# Shaping an antibody against a helix-turn-helix regulator

An isoleucine at the start of a helix offers a hydrophobic foothold among the many charged side chains of this binding site. It belongs to the target, a helix-turn-helix transcriptional regulator from Chloroflexota. The binder is an antibody Fv with a heavy and a light chain.

Target sequence: MSVQIIKEGGVPAYAVMPYDEYLHLLGKIEDAEDIQEANEIRARIERGEEEMIPASLMRALVNGERPLRLWREYRGLTLQTLADRVGISKSYLSQIETGDRDGSIDVMKRLAAALDVSLDDII

Starting binder: VH: DVQLQESGPSLVKPSQTLSLTCSVTGDSIAEYDWSWIRKFPGNRLEYMGYVRSDGSTVYNPSLKSRISITRDTSKNQYYLDLNSVTTEDTATYYCANSSGRYWGQGTLVTVSA VL: DIVLTQSPATLSVTPGNSVSLSCRASQSVGKVLHWYQQKSHESPRLLIKYASRRASGIPSRFRGRGRGTRFRLSINSVETEDFGMYFCQQLLDFPYTFGGGTKLEIK

Structure prediction before any mutation:
């Protein structure tokens, strides 16, 4: 990393670098943030801030499987029951689960509440 | 595929009511949530409000009692009424589905004496 | 209201180079932040949902990242079709406010 320092009154005030090196640094920060996010999830489980869940569900969620469907099935709810609780059609809920349609944020918030999870868990 | 189209006057006088229509094809407005969003000169966007599938509405407090969003499910249209407009309401008005995936083309409404 | 501050206001770039756009929230919005592109005389186009998920049909050169108060949109190898305005929007607390935008323009 090549950095030029600009001083004010004899004190370092600014650092200047090539823009491509700045973007590379941001990429390193992003990688570190990914690791921190995974560690924070583990820490929340250890502190009891997250619900204890089966390893199979955790693996499915990490693998990018459909989180809304996984949580609904884990709660033992049918499409119809969950749709009734949040005041949407079964068809709309099915479309949200499959990804055929984006739910409005208001609907997604009601779904999270009905499943007793955070919004982040199903988005 | 879903399409939205705004229609209404392009010029409105101060103190009058700005009334716009959003015509929706490819979806039934009765099952989903639908929004009005406006863009002021200078590229500032404001989320005005939305109507839910059950017909209830949520409005930006900055618009207080001036805003009304209604719908006619038989025509597959929803509407914006903005009362007591001033020149500060000059903006491009968009209808959009509430997830932000589908937007109308936008209609410029100028409020001028 | 949650204030979103985008920086820089304008970013000039030669096609083929990469850029990163910043959006900072006045309070935590978790991951509930969307990114939009708006070209001249067009409607906003949803690029990124929930901080990091590309909307359907969005090229892989667009990447979103962030959580809490700090978010970035990256565009690897900018193409001429990418020039225009970029807005972030938070959807955690109504009203669902937008950032002031970043203009991406040809250098």
């Amino acid at each position: 990393m090549s950095v030029q320092i600009i001083k004010e009154g004899g004190v370092p005030a600014y650092a200047v670098m090539p823009y491509d090196e700045y973007l590379h640094l941001l990429g390193k920060i992003e990688d570190a943030e990914d690791i921190q996010e995974a560690n924070e999830i583990r820490a929340r489980i250890e502190r009891g801030e997250e619900e204890m869940i089966p390893a199979s569900l955790m693996r499915a969620l990490v693998n990018g499987e459909r989180p809304l469907r996984l949580w609904r099935e884990y709660r033992g709810l049918t499409l119809q029951t969950l749709a009734d609780r949040v005041g949407i059609s079964k068809s709309y809920l099915s479309q949200i689960e499959t990804g055929d349609r984006d739910g409005s944020i208001d609907v997604m918030k009601r779904l999270a509440a009905a499943l007793d999870v955070s919004l982040d868990d199903i988005i | 595929d879903v399409q939205l189209q705004e229609s209404g006057p392009s010029l409105v006088k101060p103190s009058q009511t700005l009334s716009l229509t959003c015509s929706v094809t490819g979806d039934s407005i009765a099952e989903y949530d639908w929004s009005w969003i406006r863009k002021f000169p200078g590229n500032r966007l404001e989320y005005m409000g939305y109507v839910r599938s059950d017909g209830s509405t949520v409005y930006n407090p900055s618009l207080k009692s001036r805003i009304s969003i209604t719908r006619d499910t038989s025509k597959n249209q929803y509407y914006l009424d903005l009362n007591s407009v001033t020149t500060e309401d000059t903006a491009t008005y968009y209808c959009a589905n509430s997830s932000g995936r589908y937007w109308g083309q936008g209609t410029l409404v100028t409020v001028s004496a | 209201d949650i204030v979103l501050t985008q920086s820089p206001a304008t970013l000039s770039v030669t096609p083929g180079n990469s850029v990163s756009l910043s959006c900072r929230a006045s309070q935590s919005v978790g991951k509930v932040l969307h990114w939009y592109q708006q070209k001249s005389h067009e409607s906003p186009r949803l690029l990124i949902k929930y901080a990091s998920r590309r909307a359907s049909g969005i090229p892989s050169r667009f990447r979103g990242r962030g959580r809490g108060t700090r978010f970035r949109l990256s565009i690897n190898s900018v193409e001429t079709e990418d020039f225009g305005m970029y807005f972030c929007q938070q959807l955690l607390d109504f009203p669902y406010t937008f950032g002031g935008g970043t203009k991406l323009e040809i250098k």

Every structure and outcome here is computed, and none has been confirmed by experiment. Binder residues are marked heavy or light and numbered sequentially along each chain. Each design is built on the running best, initially the starting binder, and compared with it.

## Design 1

Heavy Tyr50 hydrogen-bonds to target Asp106, while light Tyr50 rests against target Ile105 and Ile123. What happens with heavy p.Tyr50His and light p.Tyr50Ala together?

Prediction: The design ranks far worse, and no reliable binding arrangement emerges. Shortening both tyrosines probably sacrifices polar and hydrophobic contact, but their shares cannot be separated here.

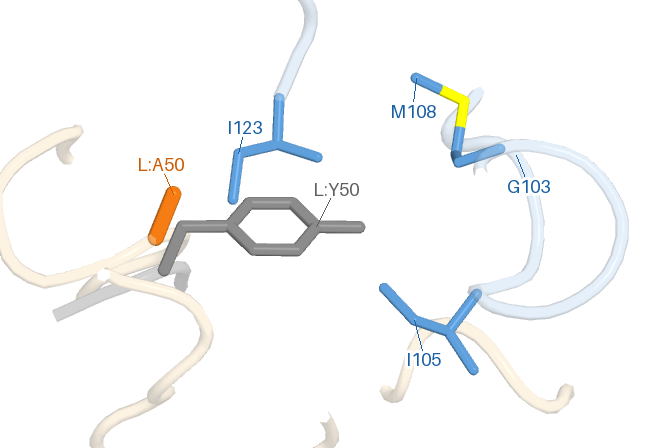
Light p.Tyr50Ala, with the old side chain in gray, the new one in orange and target Gly103, Ile105, Met108 and Ile123 in blue. Each close-up shows one of several predicted models, with close polar atoms joined by dashes; the text follows the consensus of the predictions, so the two can differ.

## Design 2

Heavy Arg101, in CDR-H3, only grazes target Asp102. How does heavy p.Arg101Trp fare?

Prediction: It is strongly disfavored by the calculation. The binder cannot be placed with confidence, which the faint original contact does not explain. The loop may need the positive charge or lack room for a broad ring.

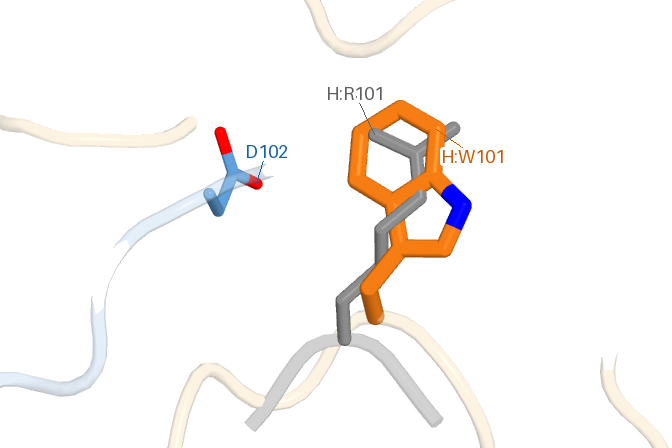
Heavy p.Arg101Trp, shown with target Asp102.

## Design 3

Light Lys31 in CDR-L1 forms a salt bridge with target Glu37. Light Arg53 in CDR-L2 lies against target Ile123 and hydrogen-bonds to its backbone. What follows from light p.Lys31Arg plus light p.Arg53Lys?

Prediction: The pair comes out ahead and becomes the running best. Light Arg31 just brushes target Asp120 and Ile123, and light Lys53 only skims target Ile123. Both swaps preserve positive charge near an acidic surface, but these sparse contacts do not explain the gain, and neither swap can claim it alone.

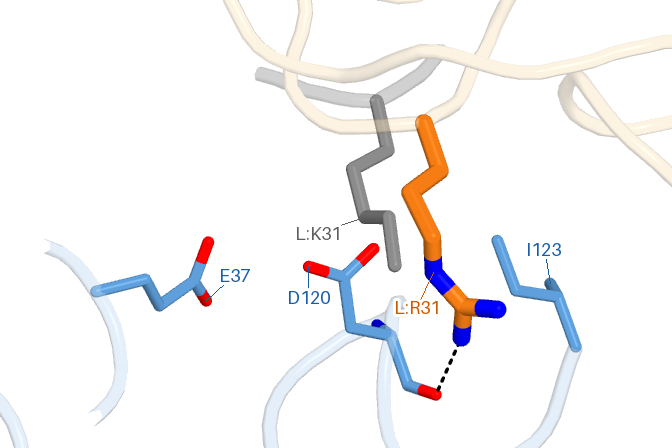
Light p.Lys31Arg, shown with target Glu37, Asp120 and Ile123.

## Design 4

Heavy Ser98 in CDR-H3 makes marginal contact with target Ser104. What does a longer polar side chain do in heavy p.Ser98Asn?

Prediction: The modelled interaction gets weaker. The asparagine meets target Ser104 and Ile105 and hydrogen-bonds to the latter's backbone. However, heavy Ser99 and light Lys49 lose their packing against target Asp102, as does light Val32 against target Ile105. The extra bulk seems to disturb the surrounding fit.

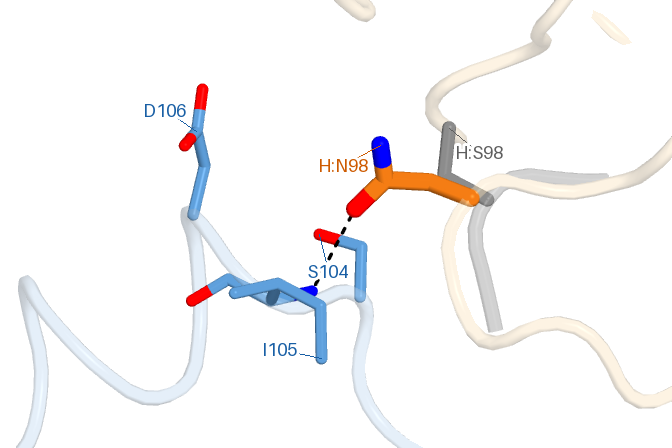
Heavy p.Ser98Asn, shown with target Ser104, Ile105 and Asp106.

## Design 5

Next in the loop, heavy Ser99 sits against target Asp102. What is the effect of removing its hydroxyl with heavy p.Ser99Ala?

Prediction: This design ranks better, and the swap is carried forward. Alanine keeps the contact. Heavy Ser53 gains a hydrogen bond to the backbone of target Gly87 and light Arg67 a salt bridge to target Glu40, while heavy Tyr32 loses a hydrogen bond to target Arg101. A methyl group may fit here without the cost of burying a hydroxyl.

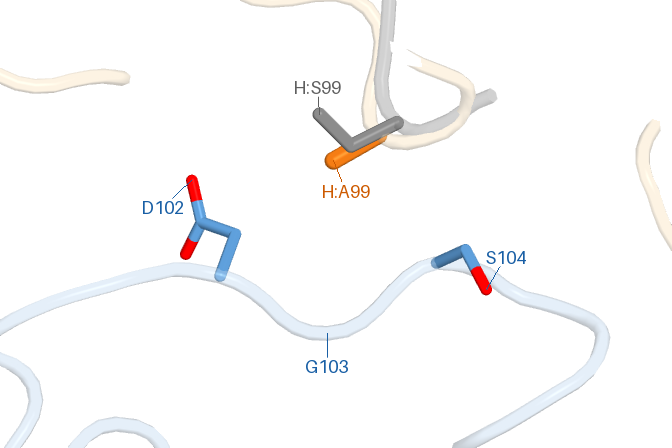
Heavy p.Ser99Ala, shown with target Asp102, Gly103 and Ser104.

## Design 6

The ring of light Tyr50, in CDR-L2, covers target Ile105 and Ile123. How does a branched hydrophobic side chain compare in light p.Tyr50Leu?

Prediction: It comes out far behind. The binder adopts a different pose, with the leucine against target Asp34 and Glu37. Hydrophobicity alone appears insufficient, and the isoleucine patch probably needs the reach and flat face of the ring.

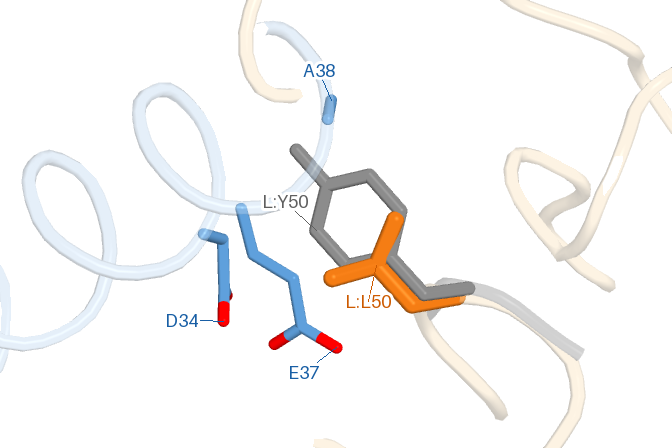
Light p.Tyr50Leu, with the old binder laid onto the new pose beside target Asp34, Glu37 and Ala38.

## Design 7

Light Lys49, in the framework, presses against target Asp102 in a salt bridge. Light Leu92, in CDR-L3, hydrogen-bonds through its backbone to target Lys109. What do light p.Lys49Tyr and light p.Leu92Glu do together?

Prediction: The combination is disfavored by the calculation. Light Tyr49 scarcely reaches target Asp102, while light Glu92 keeps the backbone bond. The lost charge pair at light position 49 is a plausible cause, though this design alone cannot show that.

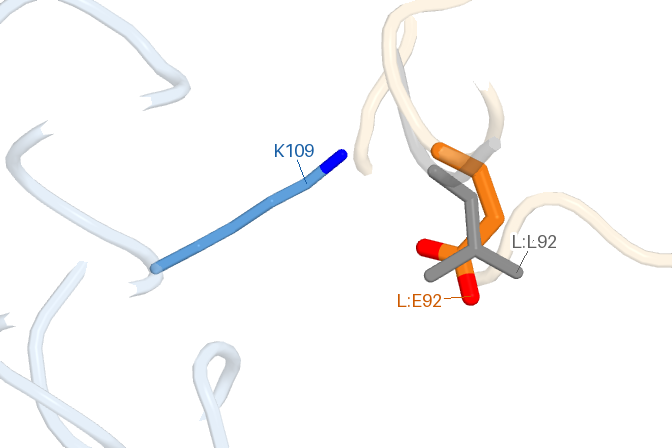
Light p.Leu92Glu, shown with target Lys109.

## Design 8

Heavy Tyr32 in CDR-H1 nestles against target Tyr92 and Arg101 and hydrogen-bonds to target Gln95. Where does heavy p.Tyr32Asp rank?

Prediction: It ranks worse. The aspartate has only glancing contact with target Tyr92 and Ser104 and forms no salt bridge with target Arg101. It is probably too short to replace the ring and its hydroxyl.

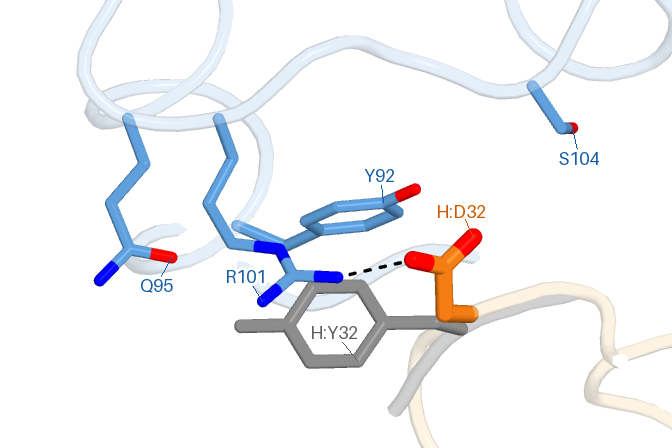
Heavy p.Tyr32Asp, shown with target Tyr92, Gln95, Arg101 and Ser104.

## Design 9

Heavy Tyr32 engages target Tyr92, Gln95 and Arg101, and in the running best light Arg31 now forms a salt bridge with target Asp120. What comes of heavy p.Tyr32Thr with light p.Arg31Gln?

Prediction: The pair comes out behind. Threonine still contacts target Tyr92 and Arg101 but loses the bond to target Gln95, and the neutral glutamine hardly meets target Asp120. Either missing polar interaction could contribute.

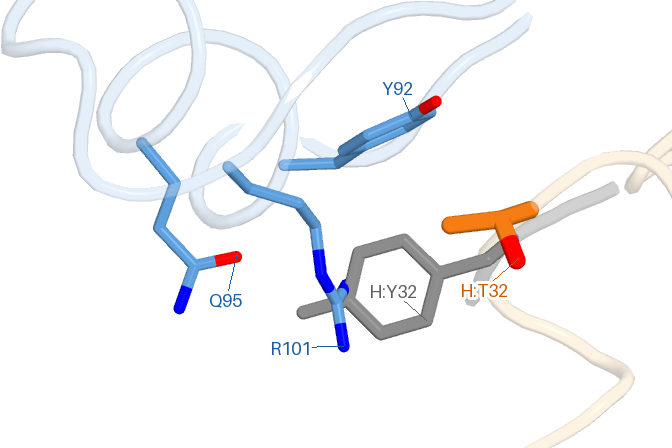
Heavy p.Tyr32Thr, shown with target Tyr92, Gln95 and Arg101.

## Design 10

Light Leu92 holds target Lys109 through a backbone hydrogen bond. What does light p.Leu92Glu do by itself?

Prediction: The modelled interaction gets stronger, giving a new running best. The backbone bond persists, and light Lys53 trades its backbone bond with target Ile123 for packing contact. Glutamate may complement the positive charge of target Lys109, although no salt bridge appears. This result points to light p.Lys49Tyr as the liability in design 7.

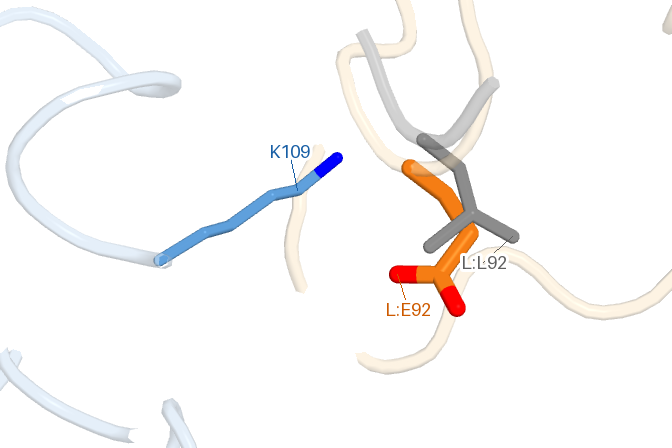
Light p.Leu92Glu, drawn beside target Lys109.

## Design 11

Heavy Tyr50 in CDR-H2 both leans on target Asp106 and hydrogen-bonds to it. What happens when heavy p.Tyr50Phe removes just the hydroxyl?

Prediction: The design ranks far worse. The ring stays in contact, but the hydrogen bond is gone, and heavy Arg52 no longer packs against target Asp106. The hydroxyl likely satisfies this carboxylate and helps organize the contacts around it.

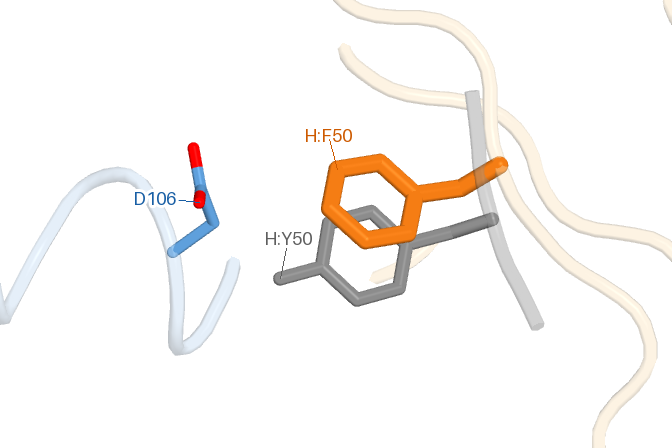
Heavy p.Tyr50Phe, shown with target Asp106.

## Design 12

Heavy Tyr102, at the end of CDR-H3, lies just within reach of target Arg101. How does heavy p.Tyr102Val compare?

Prediction: It comes out about level, so the running best stays. Valine makes no consistent target contact, and heavy Tyr32 gains a hydrogen bond to target Arg101. The ring at heavy position 102 seems to contribute little.

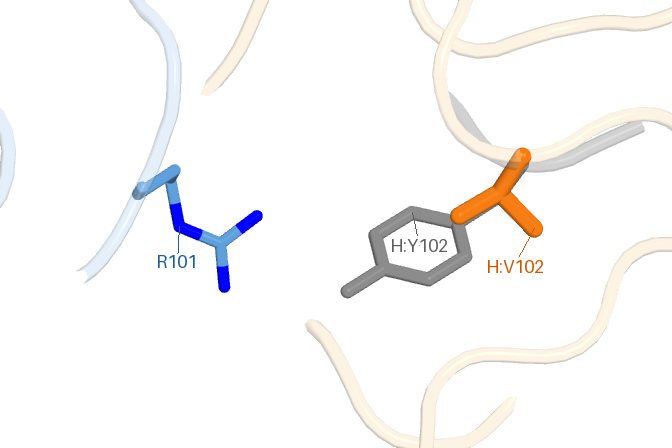
Heavy p.Tyr102Val, shown with target Arg101.

## Design 13

Heavy Tyr50 bonds to target Asp106, and heavy Ala99 rests against target Asp102. What results from heavy p.Tyr50Phe combined with heavy p.Ala99Tyr?

Prediction: The modelled interaction gets much weaker. Heavy Tyr99 spans target Asp102 and Ser104, but the hydrogen bond to target Asp106 is again missing. Heavy p.Tyr50Phe was very costly alone, so the new tyrosine fails to compensate and its own effect remains unclear.

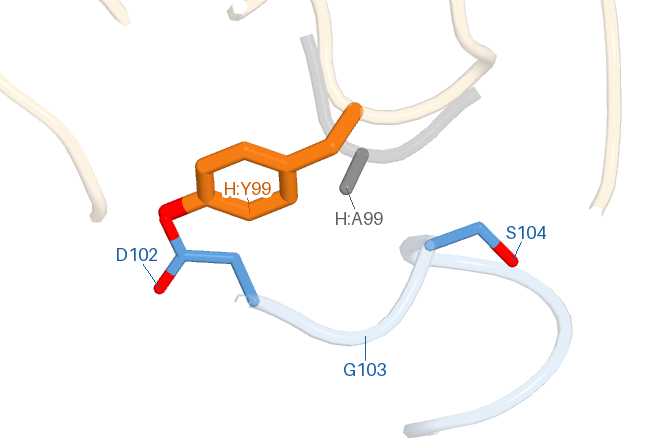
Heavy p.Ala99Tyr, shown with target Asp102, Gly103 and Ser104.

## Design 14

Heavy Asp33 in CDR-H1 contacts and hydrogen-bonds to target Ser104, close to the like charge of target Asp106. What does neutralizing it with heavy p.Asp33Asn do?

Prediction: The swap is heavily disfavored, and the calculation finds no dependable pose. The carboxylate may be needed to accept the bond from target Ser104 or to position neighboring binder side chains, outweighing any repulsion.

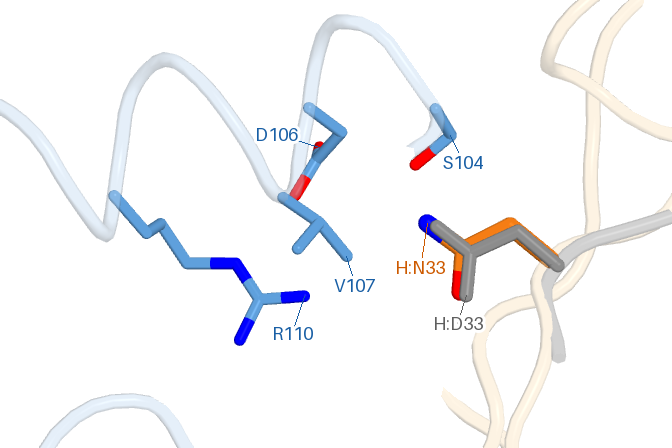
Heavy p.Asp33Asn, with the variant laid onto the earlier design's pose beside target Ser104, Asp106, Val107 and Arg110.

## Design 15

Heavy Tyr102 has only a faint contact with target Arg101. What does a larger ring bring in heavy p.Tyr102Trp?

Prediction: The design comes out behind. Tryptophan settles against target Arg101, and heavy Tyr32 switches its hydrogen bond from target Gln95 to that arginine. Light Lys49 also loses packing against target Asp102. Since valine was tolerated, added bulk may be unsettling more useful contacts.

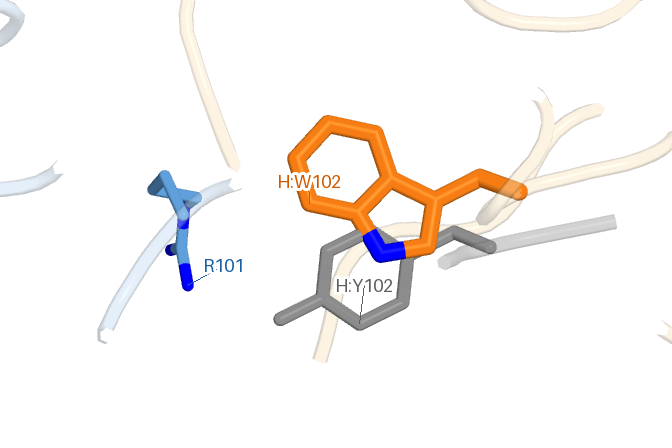
Heavy p.Tyr102Trp, shown with target Arg101.

## Design 16

Heavy Tyr32 meets target Tyr92, Gln95 and Arg101, while heavy Asp33 bonds to target Ser104. How do heavy p.Tyr32Arg and heavy p.Asp33Tyr fare together?

Prediction: They rank far worse, leaving no trustworthy pose from which to read contacts. Both positions were sensitive to single swaps, so either change or both could be responsible.

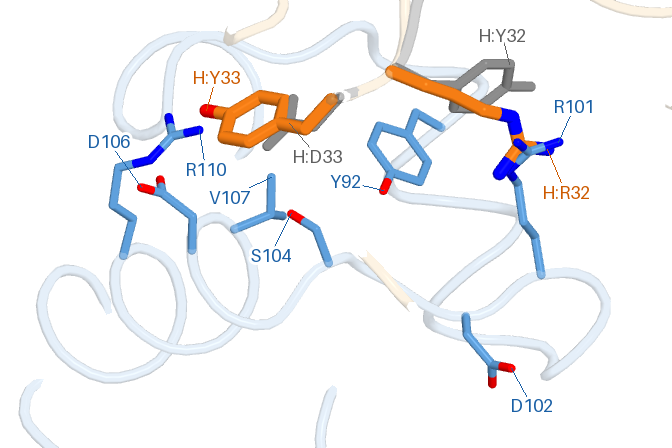
Heavy p.Asp33Tyr and heavy p.Tyr32Arg, with the variant laid onto the earlier design's pose beside target Tyr92, Arg101, Asp102, Ser104 and Asp106.

## Design 17

Heavy Ser98 lightly brushes target Ser104. What does a branched, nonpolar side chain do in heavy p.Ser98Val?

Prediction: It falls far behind. Valine contacts target Ser104 more fully, but heavy Tyr32 loses its bond to target Gln95 and heavy Arg52 its packing against target Asp106. As with asparagine, a larger residue appears to gain local contact at its neighbors' expense.

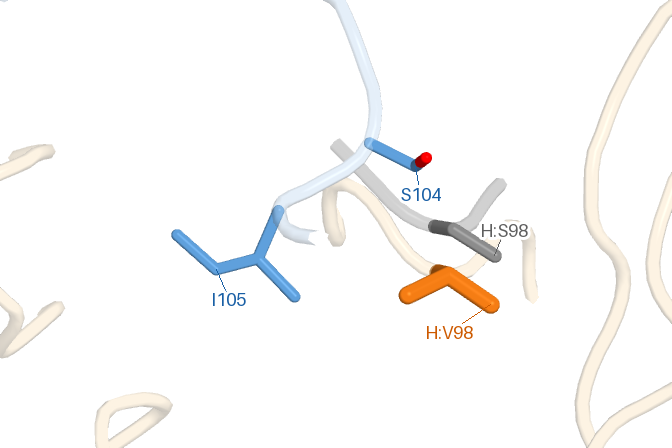
Heavy p.Ser98Val, shown with target Ser104 and Ile105.

## The overall best

Design 10 is the overall best, carrying heavy p.Ser99Ala, light p.Lys31Arg, light p.Arg53Lys and light p.Leu92Glu. It ranks far better than the starting binder, and its interface is predicted with moderate confidence.

Final binder: VH: DVQLQESGPSLVKPSQTLSLTCSVTGDSIAEYDWSWIRKFPGNRLEYMGYVRSDGSTVYNPSLKSRISITRDTSKNQYYLDLNSVTTEDTATYYCANSAGRYWGQGTLVTVSA VL: DIVLTQSPATLSVTPGNSVSLSCRASQSVGRVLHWYQQKSHESPRLLIKYASKRASGIPSRFRGRGRGTRFRLSINSVETEDFGMYFCQQLEDFPYTFGGGTKLEIK

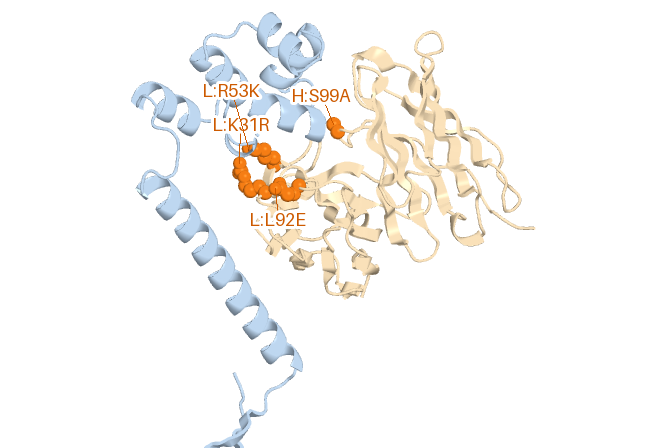
The whole final complex, with the target in pale blue, the binder in pale orange and side chains that differ from the start as orange spheres.

## What this target wants from a binder

The predictions favor precise polar partners around target Ser104 and Asp106: a carboxylate at heavy 33 and a tyrosine hydroxyl at heavy 50, accompanied by heavy Arg52. They also favor tyrosine at light 50, over target Ile105 and Ile123, and at heavy 32, against target Tyr92, Gln95 and Arg101. In CDR-H3, they prefer small residues, heavy Ser98 and Ala99, along with heavy Arg101.

Among the charges, the calculation favors light Lys49 opposite target Asp102, light Glu92 near target Lys109, and light Arg31 and Lys53 as a pair. Light framework arginines form salt bridges with target Glu30, Glu33, Asp34 and Asp120, though no swap tests them.

The predictions discourage trimming the key tyrosines, neutralizing heavy Asp33, or adding bulk at heavy 98 or 102. On this surface, a new contact can cost more in the surrounding fit than it adds.